# Designing a minibinder against an Erysipelothrix DUF1307 protein

The target is a DUF1307 domain-containing protein from Erysipelothrix; the sequence shown may be just one domain of it. Its binding site combines strands with surrounding helices and loops.

Target sequence: MKKCIIFATLALVLLSGCTKEPEVKPQEVATQQDKVPEEKIEPVEIIENYVCKIEVPVDDIQSQVTTEYEVKGGFVTKQKTTISMDLSPIQGDSDIPVEDVIAGMNLEEIYDDNEYPGITTTAFFEGTIFTYVMSTDFEIASADDLVEIGLFNEGATDFDRKQSWIRTLMSEKQEGATCEAVQ

Starting binder, a helical protein of 65 residues: MSALERARRILRFAFRFIAVRMTPEGAEALAEFFERLFRRARDSGRSESLEAFVEYLRSRVESAQ

Predicted structure:
């Protein structure tokens, strides 16, 4: 039983791999001075911004979900999720006008009650479109607070705030989102 | 976590804050809007029911108190 070969007969590869690495040799340049200031090359932290958009039903209401990501070093550091729901398809059969529903929600009195550092929320109507925004700074928000608001599962710790961008992007794409880099 | 699950979690938090602070008339109006949503879902063969919706709203209100 030895034989482990399946075939890859057309494969290719070839190669060779050696790719030319771009090589910039830092040249040691010594200037004759009493003190040579060594430039310390600090690691440059690359900050990237992405936006992902998807239209899906959320609790059977057709919604637009837009998520803006800040990514540092391959990890998501900020996440802003905007959810917009158009309630007009429901309005036509209700005896209660949508304006009375909006007034009863008391959004102006509720908006200021969020006391979670690193987490901000905004809610508003534009006509029949309800919009909710939650912004999270994972470098500030604690895991305990993220669990309390329901964004993280019970038992999460501060290590869980380090969310891989690649896994996040794969999850967005598996749900059908369209994602683009943003300048 | 997927964007849909994140949106559901964010909306559950939003509705908990809203439900705790609603007027009685607002709570009734919101329930009527979601009752229509359940009626459409039931008519289309979806699995949600009015009882499940009522339990969902009560759960949000009770957990916010």
């Amino acid at each position: 039983m030895k034989k482990c070969i399946i075939f890859a007969t057309l494969a290719l590869v070839l190669l060779s791999g050696c790719t030319k690495e771009p090589e910039v040799k830092p040249q040691e340049v010594a200037t004759q001075q009493d003190k040579v200031p060594e430039e310390k090359i600090e690691p440059v932290e690359i900050i990237e911004n992405y936006v992902c958009k998807i239209e899906v039903p959320v609790d059977d209401i057709q919604s637009q979900v837009t998520t803006e990501y800040e990514v540092k070093g391959g990890f998501v550091t900020k996440q802003k999720t905007t959810i917009s729901m158009d309630l007009s398809p429901i309005q036509g059969d209700s005896d209660i006008p949508v304006e009375d529903v909006i007034a009863g929600m008391n959004l102006e009195e509720i908006y200021d009650d969020n006391e979670y550092p690193g987490i901000t929320t905004t809610a508003f109507f534009e006509g029949t479109i309800f919009t909710y925004v939650m912004s999270t700074d994972f470098e500030i928000a604690s895991a305990d607070d993220l669990v309390e608001i329901g964004l993280f599962n019970e038992g999460a710790t501060d290590f869980d705030r380090k969310q891989s961008w690649i896994r996040t992007l794969m999850s967005e794409k598996q749900e059908g989102a369209t994602c683009e880099a943003v300048q | 976590m997927s964007a849909l699950e994140r949106a559901r979690r964010i909306l559950r938090f939003a509705f908990r804050f809203i439900a705790v602070r609603m007027t009685p008339e607002g709570a009734e109006a919101l329930a009527e809007f979601f009752e229509r949503l359940f009626r459409r879902a039931r008519d289309s063969g979806r699995s949600e029911s009015l009882e499940a919706f009522v339990e969902y709203l009560r759960s949000r209100v009770e957990s916010a108190q």

All structures and effects described here are computed predictions, not experimental measurements. Each variant is built on and compared with the reference, the best design so far. Substitutions always refer to the binder.

## A7Y

Ala7 lies in helix 1 of a binder that cannot yet be placed reliably on the target. What does tyrosine do here?

Result: Predicted affinity increases greatly, and this variant becomes the reference. Tyr7 rests against target Ile54, Val56, Val58 and Val65 and hydrogen-bonds to Glu172. A nonpolar ring with a polar tip probably supplies an anchor that alanine cannot.

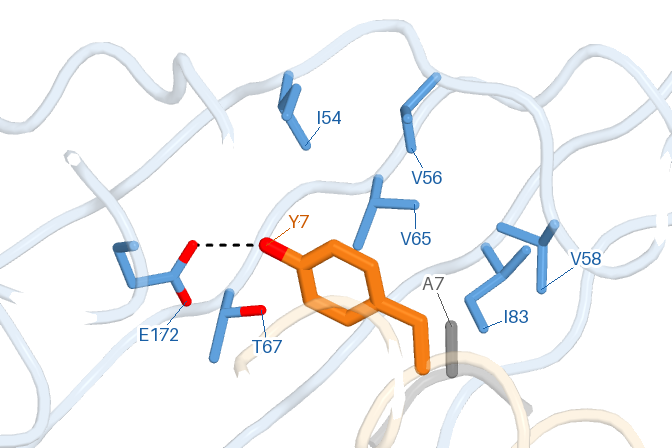
A7Y near target Ile54, Val56, Val65 and Glu172, with the old side chain gray, the new one orange and target residues blue. Only one of the repeated predictions is pictured each time, with dashes for its possible hydrogen bonds; the text goes by what most predictions agree on, which may be fewer bonds.

## F17Q/F33L/L37Y

Phe17 in helix 1 grazes target Tyr111 and Asp113. In helix 2, Phe33 contacts target Ile90 and Leu37 contacts Ile61. How does replacing them affect the prediction?

Result: The variant scores far above the reference and replaces it. Gln17 hydrogen-bonds to target Thr121 and Tyr132, Leu33 meets Ile96, and Tyr37 lies against Pro89 and Ile90 while bonding to the Asp60 backbone. The new hydrogen bonds plausibly help, but no single substitution can be credited.

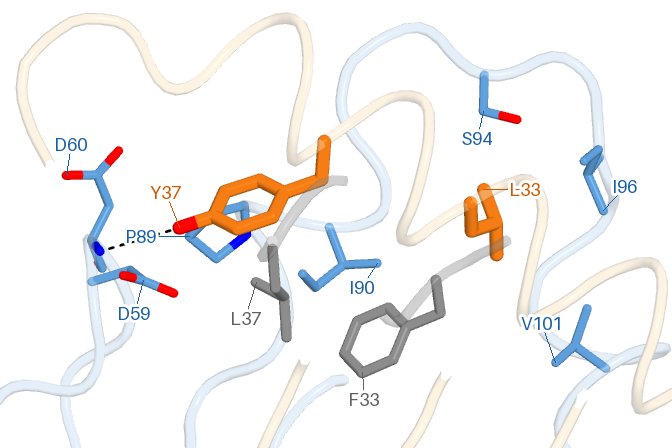
F33L and L37Y near target Asp60, Pro89, Ile90 and Ile96, with the old binder overlaid on the new pose.

## F13M/Q17R/R40V

Phe13 in helix 1 sits against target Met134 and Ile149, and Gln17 bonds to Thr121 and Tyr132. Arg40 in helix 2 bonds to the target backbone at Pro89 and Ile90. What follows from changing them together?

Result: Predicted affinity is much lower, so the reference stays. The binder no longer has a reliable placement. Valine cannot supply arginine's side-chain hydrogen bonds, and arginine may be too long for position 17, but the causes cannot be separated.

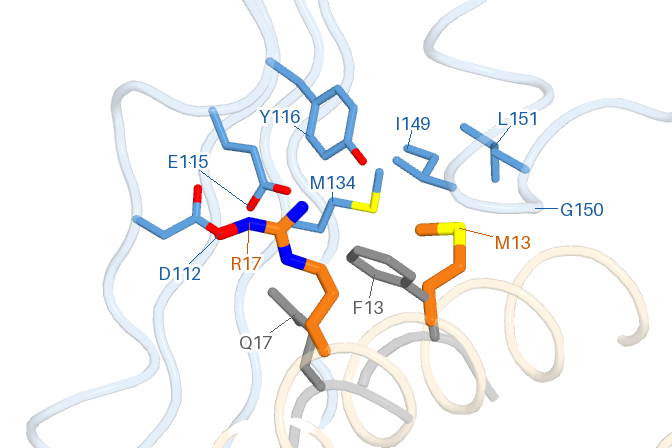
Q17R and F13M near target Asp112, Glu115, Met134 and Ile149.

## I18V/S47D

Ile18 in helix 1 contacts target Met105, Leu107, Ile110 and Phe130, while loop residue Ser47 touches Val58. How do a shorter side chain and an added charge fare?

Result: The pair is expected to enhance affinity and is carried forward. Val18 keeps target Ile110 and Phe130, while binder Ala14 and Phe15 also reach Phe130, suggesting that helix 1 settles closer. Asp47 gains a backbone hydrogen bond with target Asp59 despite their like charges. Either substitution could be responsible.

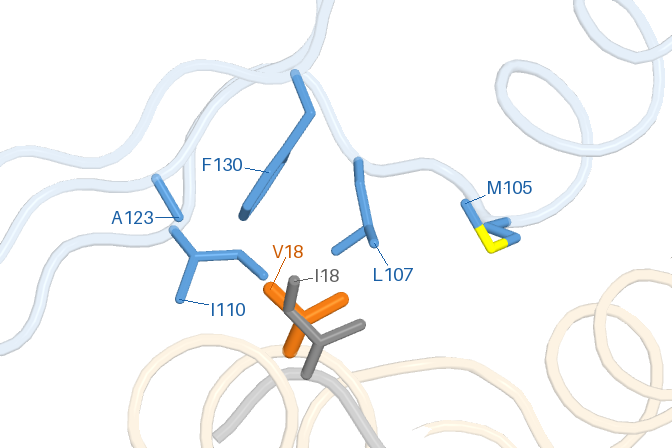
I18V near target Met105, Leu107, Ile110 and Phe130.

## L30M/F34L

In helix 2, Leu30 only brushes target Ile90, Val101 and Met105, while Phe34 contacts Leu87 and Ile90. Does reshaping this nonpolar face matter?

Result: Predicted affinity is essentially unchanged, and the reference is kept. Met30 meets target Val101 and Met105 more fully, while Leu34 keeps Ile90 but loses Leu87.

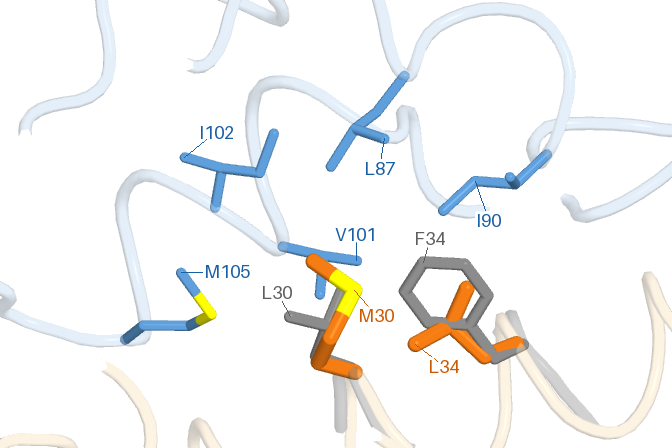
L30M and F34L near target Leu87, Ile90, Val101 and Met105.

## V18E/R36K

Val18 rests on target Ile110 and Phe130, and Arg36 in helix 2 skims Ser94. What happens with glutamate and lysine?

Result: The variant is predicted to bind far more weakly and is set aside. The binder shifts: Lys36 meets target Ser94, but Glu18 makes only glancing contacts. Placing a carboxylate, which prefers water, in a hydrophobic patch is the likelier cause.

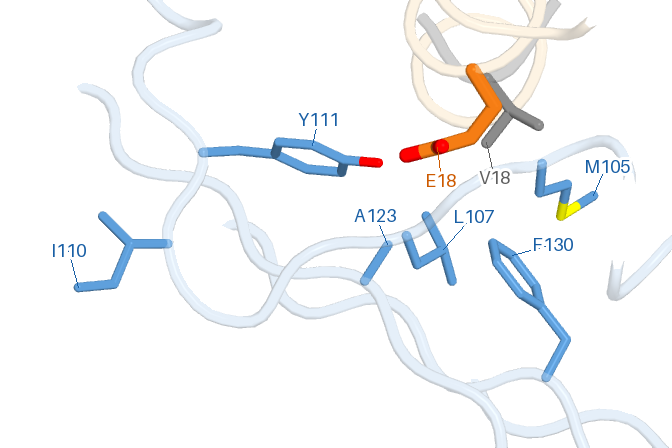
V18E near target Met105, Leu107, Ile110 and Phe130.

## A14G/A41I/R42E

Ala14 in helix 1 fits against target Phe130 and Tyr132. Loop residues Ala41 and Arg42 have no lasting target contacts. What is the effect of replacing this set?

Result: Predicted affinity decreases sharply, and the reference stands. Gly14 hardly reaches target Tyr132, Ile41 touches Asp59, and Glu42 has no steady partner. Glycine removes a packing methyl group and tends to destabilize helices, making it a plausible but unproven culprit.

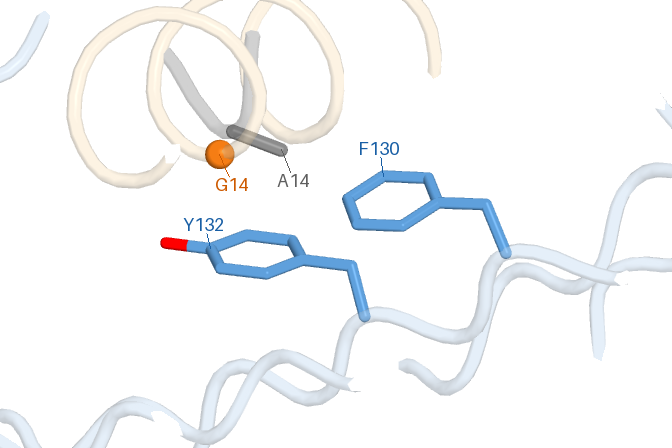
A14G near target Phe130 and Tyr132.

## L30M

Leu30 lies lightly against target Ile90, Val101 and Met105. What does methionine do when Phe34 is retained?

Result: This variant scores far below the reference and is dropped. Met30 again contacts target Val101 and Met105, but binder Tyr7 loses Thr67 and Thr81, and binder Ala3 loses its backbone bond to Ser171. Local contacts do not explain the decline. Since L30M/F34L is neutral, methionine may need the room a smaller residue 34 leaves.

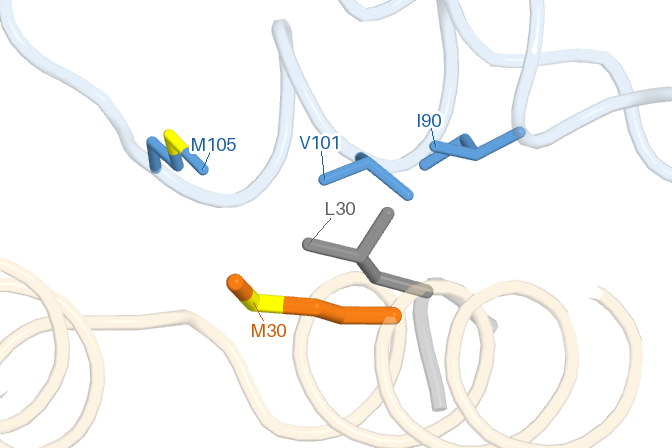
L30M near target Ile90, Val101 and Met105.

## Y7M/D47Y/L50I

Tyr7 contacts target Ile54, Val65 and Thr81 and bonds to Thr67 and Glu172. Asp47 and helix 3 residue Leu50 both meet target Val58 and Asp59, with Leu50 also reaching Ile61. How does this combination compare?

Result: It is expected to reduce affinity greatly and is not kept. The binder repositions, with Met7 against target Val56, Val65, Ile83 and Met85 but lacking tyrosine's hydrogen bonds. Tyr47 and Ile50 have no stable contacts, so losses in both regions may contribute.

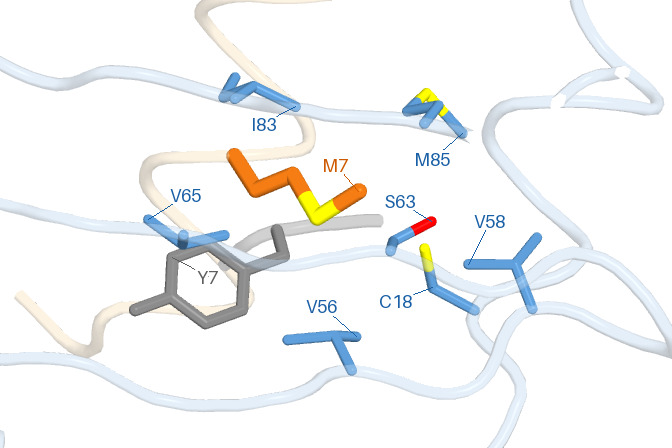
Y7M near target Val56, Val65, Ile83 and Met85, with the old binder overlaid on the new pose.

## Y7K/V18I/L30F

Tyr7 bonds to target Thr67 and Glu172, Val18 contacts Ile110 and Phe130, and Leu30 brushes Val101 and Met105. What comes of lysine at 7 and larger residues at 18 and 30?

Result: Predicted affinity is far lower, leaving the reference in place. Lys7 forms a salt bridge with target Glu172, but binder Arg6 loses its own, so the charge pair may merely change hands. Ile18 and Phe30 both contact target Met105. Losing the tyrosine ring may matter, although that substitution is not isolated.

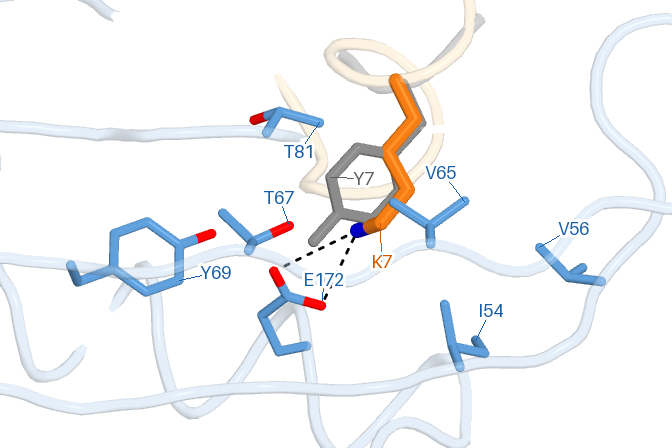
Y7K near target Ile54, Val65, Thr67 and Glu172.

## L33V/Y37K/L50G

Leu33 contacts target Ile90, Val98 and Val101; Tyr37 contacts Asp59, Ile61, Pro89 and Ile90; Leu50 contacts Val58, Asp59 and Ile61. How do valine, lysine and glycine perform?

Result: The variant is predicted to bind much more weakly and is discarded. In a shifted pose, Val33 touches target Ile90 and Ile96, Lys37 pairs with Asp60, and Gly50 has no steady contact. The salt bridge apparently cannot offset the lost packing.

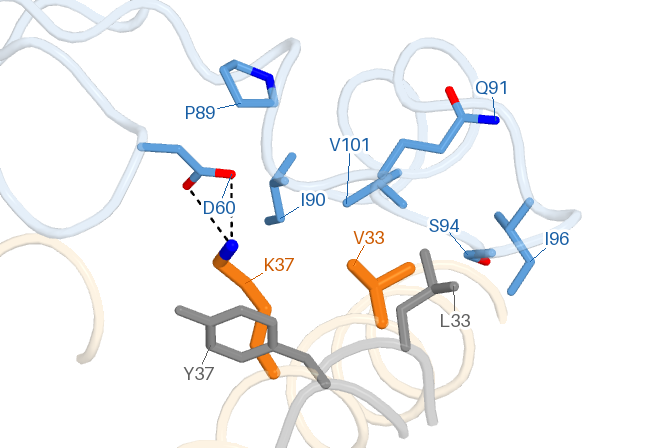
Y37K and L33V near target Asp60, Ile90 and Ile96, with the old binder overlaid on the new pose.

## R9Y/D47I

Arg9 in helix 1 hydrogen-bonds to target Asn153 and the Gly150 backbone. Asp47 has a backbone bond to target Asp59, close to its like charge. What does removing both binder charges do?

Result: Predicted affinity decreases steeply, and the reference holds. The binder moves; Tyr9 touches target Gly150 without arginine's hydrogen bonds, and Ile47 disengages. Those bonds may be worth more than any relief from repulsion.

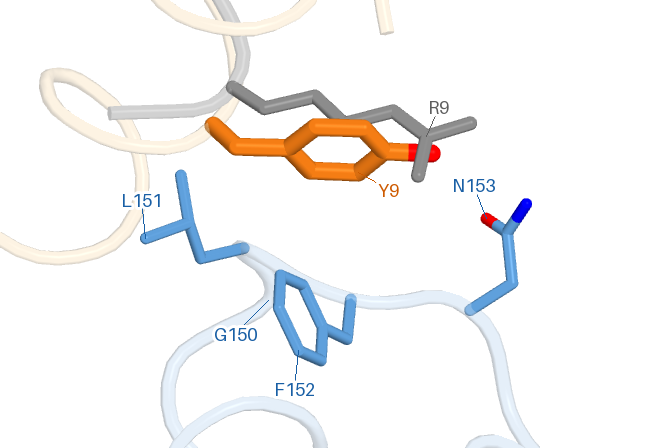
R9Y near target Gly150, Leu151, Phe152 and Asn153.

## F13M/L30F

Phe13 lies against target Met134 and Ile149, while Leu30 grazes Ile90, Val101 and Met105. What if one position gives up a ring and the other gains one?

Result: The variant scores below the reference and is not adopted. Met13 keeps the same partners and Phe30 engages its neighbors more fully, but binder Arg9 trades target Gly150 for Leu151. These contacts offer no clear explanation.

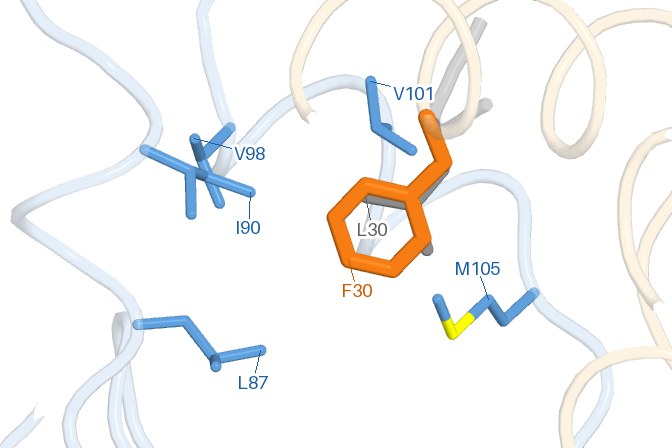
L30F near target Leu87, Ile90, Val101 and Met105.

## R6E

Arg6 in helix 1 bonds to target Tyr69, touches Leu151 and forms a salt bridge with Glu172. What does reversing its charge do?

Result: Predicted affinity stays about level, and the reference keeps Arg6. Glu6 hydrogen-bonds to target Gln79 instead. The salt bridge appears dispensable, perhaps because the new bond compensates.

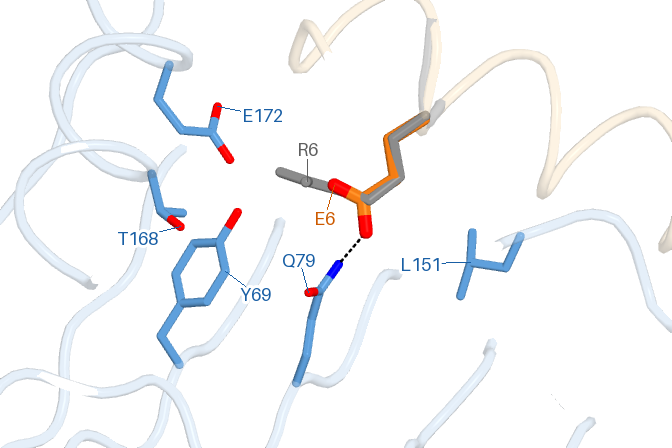
R6E near target Tyr69, Gln79, Leu151 and Glu172.

## R8K/F34W/R40N

Arg8 in helix 1 bonds to the target backbone at Pro57, as Arg40 does at Pro89 and Ile90. Phe34 contacts target Leu87 and Ile90. How does the design respond to these replacements?

Result: They are expected to reduce affinity considerably and are not retained. Lys8 and Trp34 make only marginal contacts, and Asn40 makes no lasting ones. Arginine's long reach and ability to donate hydrogen bonds to backbone carbonyls may be missed, and tryptophan may fit poorly.

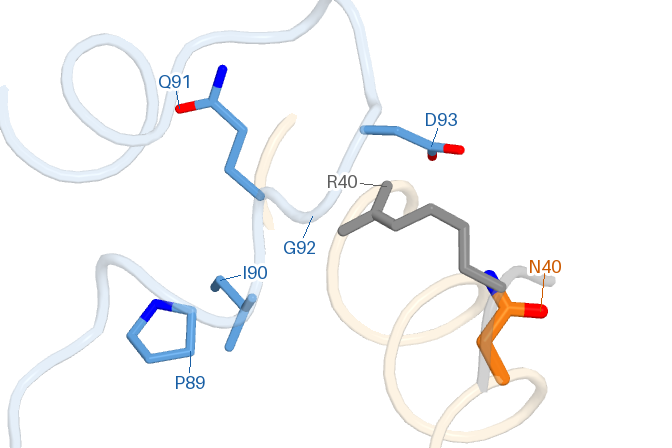
R40N near target Pro89, Ile90, Gln91 and Asp93.

## R40Y

Arg40 hydrogen-bonds to the backbone of target Pro89 and Ile90. What is the effect of tyrosine here alone?

Result: Predicted affinity is much lower, and the reference remains. Tyr40 finds no steady partner, while binder Tyr7 and Ala14 lose target Thr67 and Phe130, respectively. This single substitution suggests that arginine helps hold the whole binder in place, consistent with the variants containing R40V and R40N.

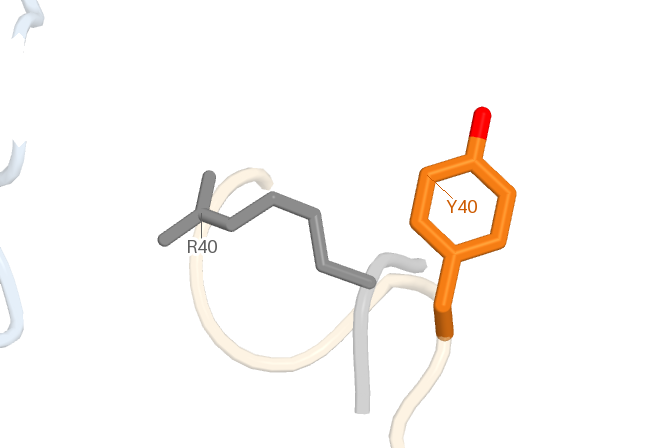
R40Y, with the old binder overlaid on the new pose and no target residue near enough to draw.

## What this target wants from a binder

The best design carries A7Y/F17Q/I18V/F33L/L37Y/S47D. Its interface is confidently modelled, and it is predicted to bind far more tightly than the starting binder.

Final sequence: MSALERYRRILRFAFRQVAVRMTPEGAEALAELFERYFRRARDSGRDESLEAFVEYLRSRVESAQ

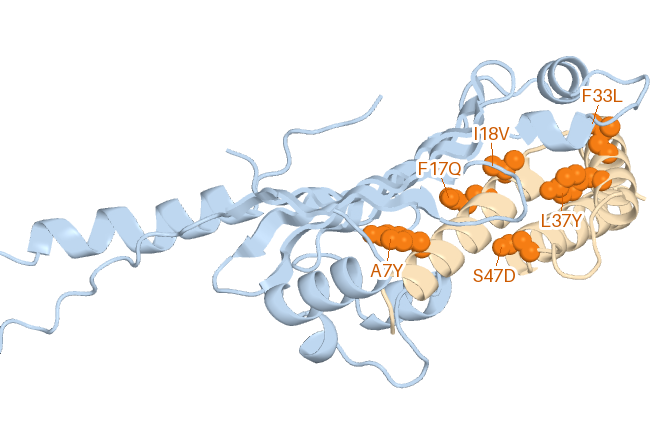
The final complex, with the target pale blue, the binder pale orange and side chains that differ from the start as orange spheres.

The predictions most directly favor binder Tyr7, which combines packing on the target's strands with hydrogen bonds, and Arg40, which reaches the target backbone at Pro89 and Ile90.

Other preferences rest on combined substitutions or modelled contacts. Helix 1 presents nonpolar Ile10, Leu11, Phe13 and Phe15 to the target, with compact Ala14 and Val18 against target Phe130. Binder Gln17 and Arg9 add hydrogen bonds. In helix 2, Leu33 and Tyr37 cover target Ile90, while binder Asp47 and Leu50 hold the target loop around Val58. Position 6 accepts either arginine or glutamate.

The predictions argue against replacing Tyr7 or Arg40 and against enlarging Leu30 while Phe34 remains. More tentatively, they disfavor charge at 18, glycine at 14 or 50, large hydrophobic residues at 47, and trading aromatic packing for a salt bridge.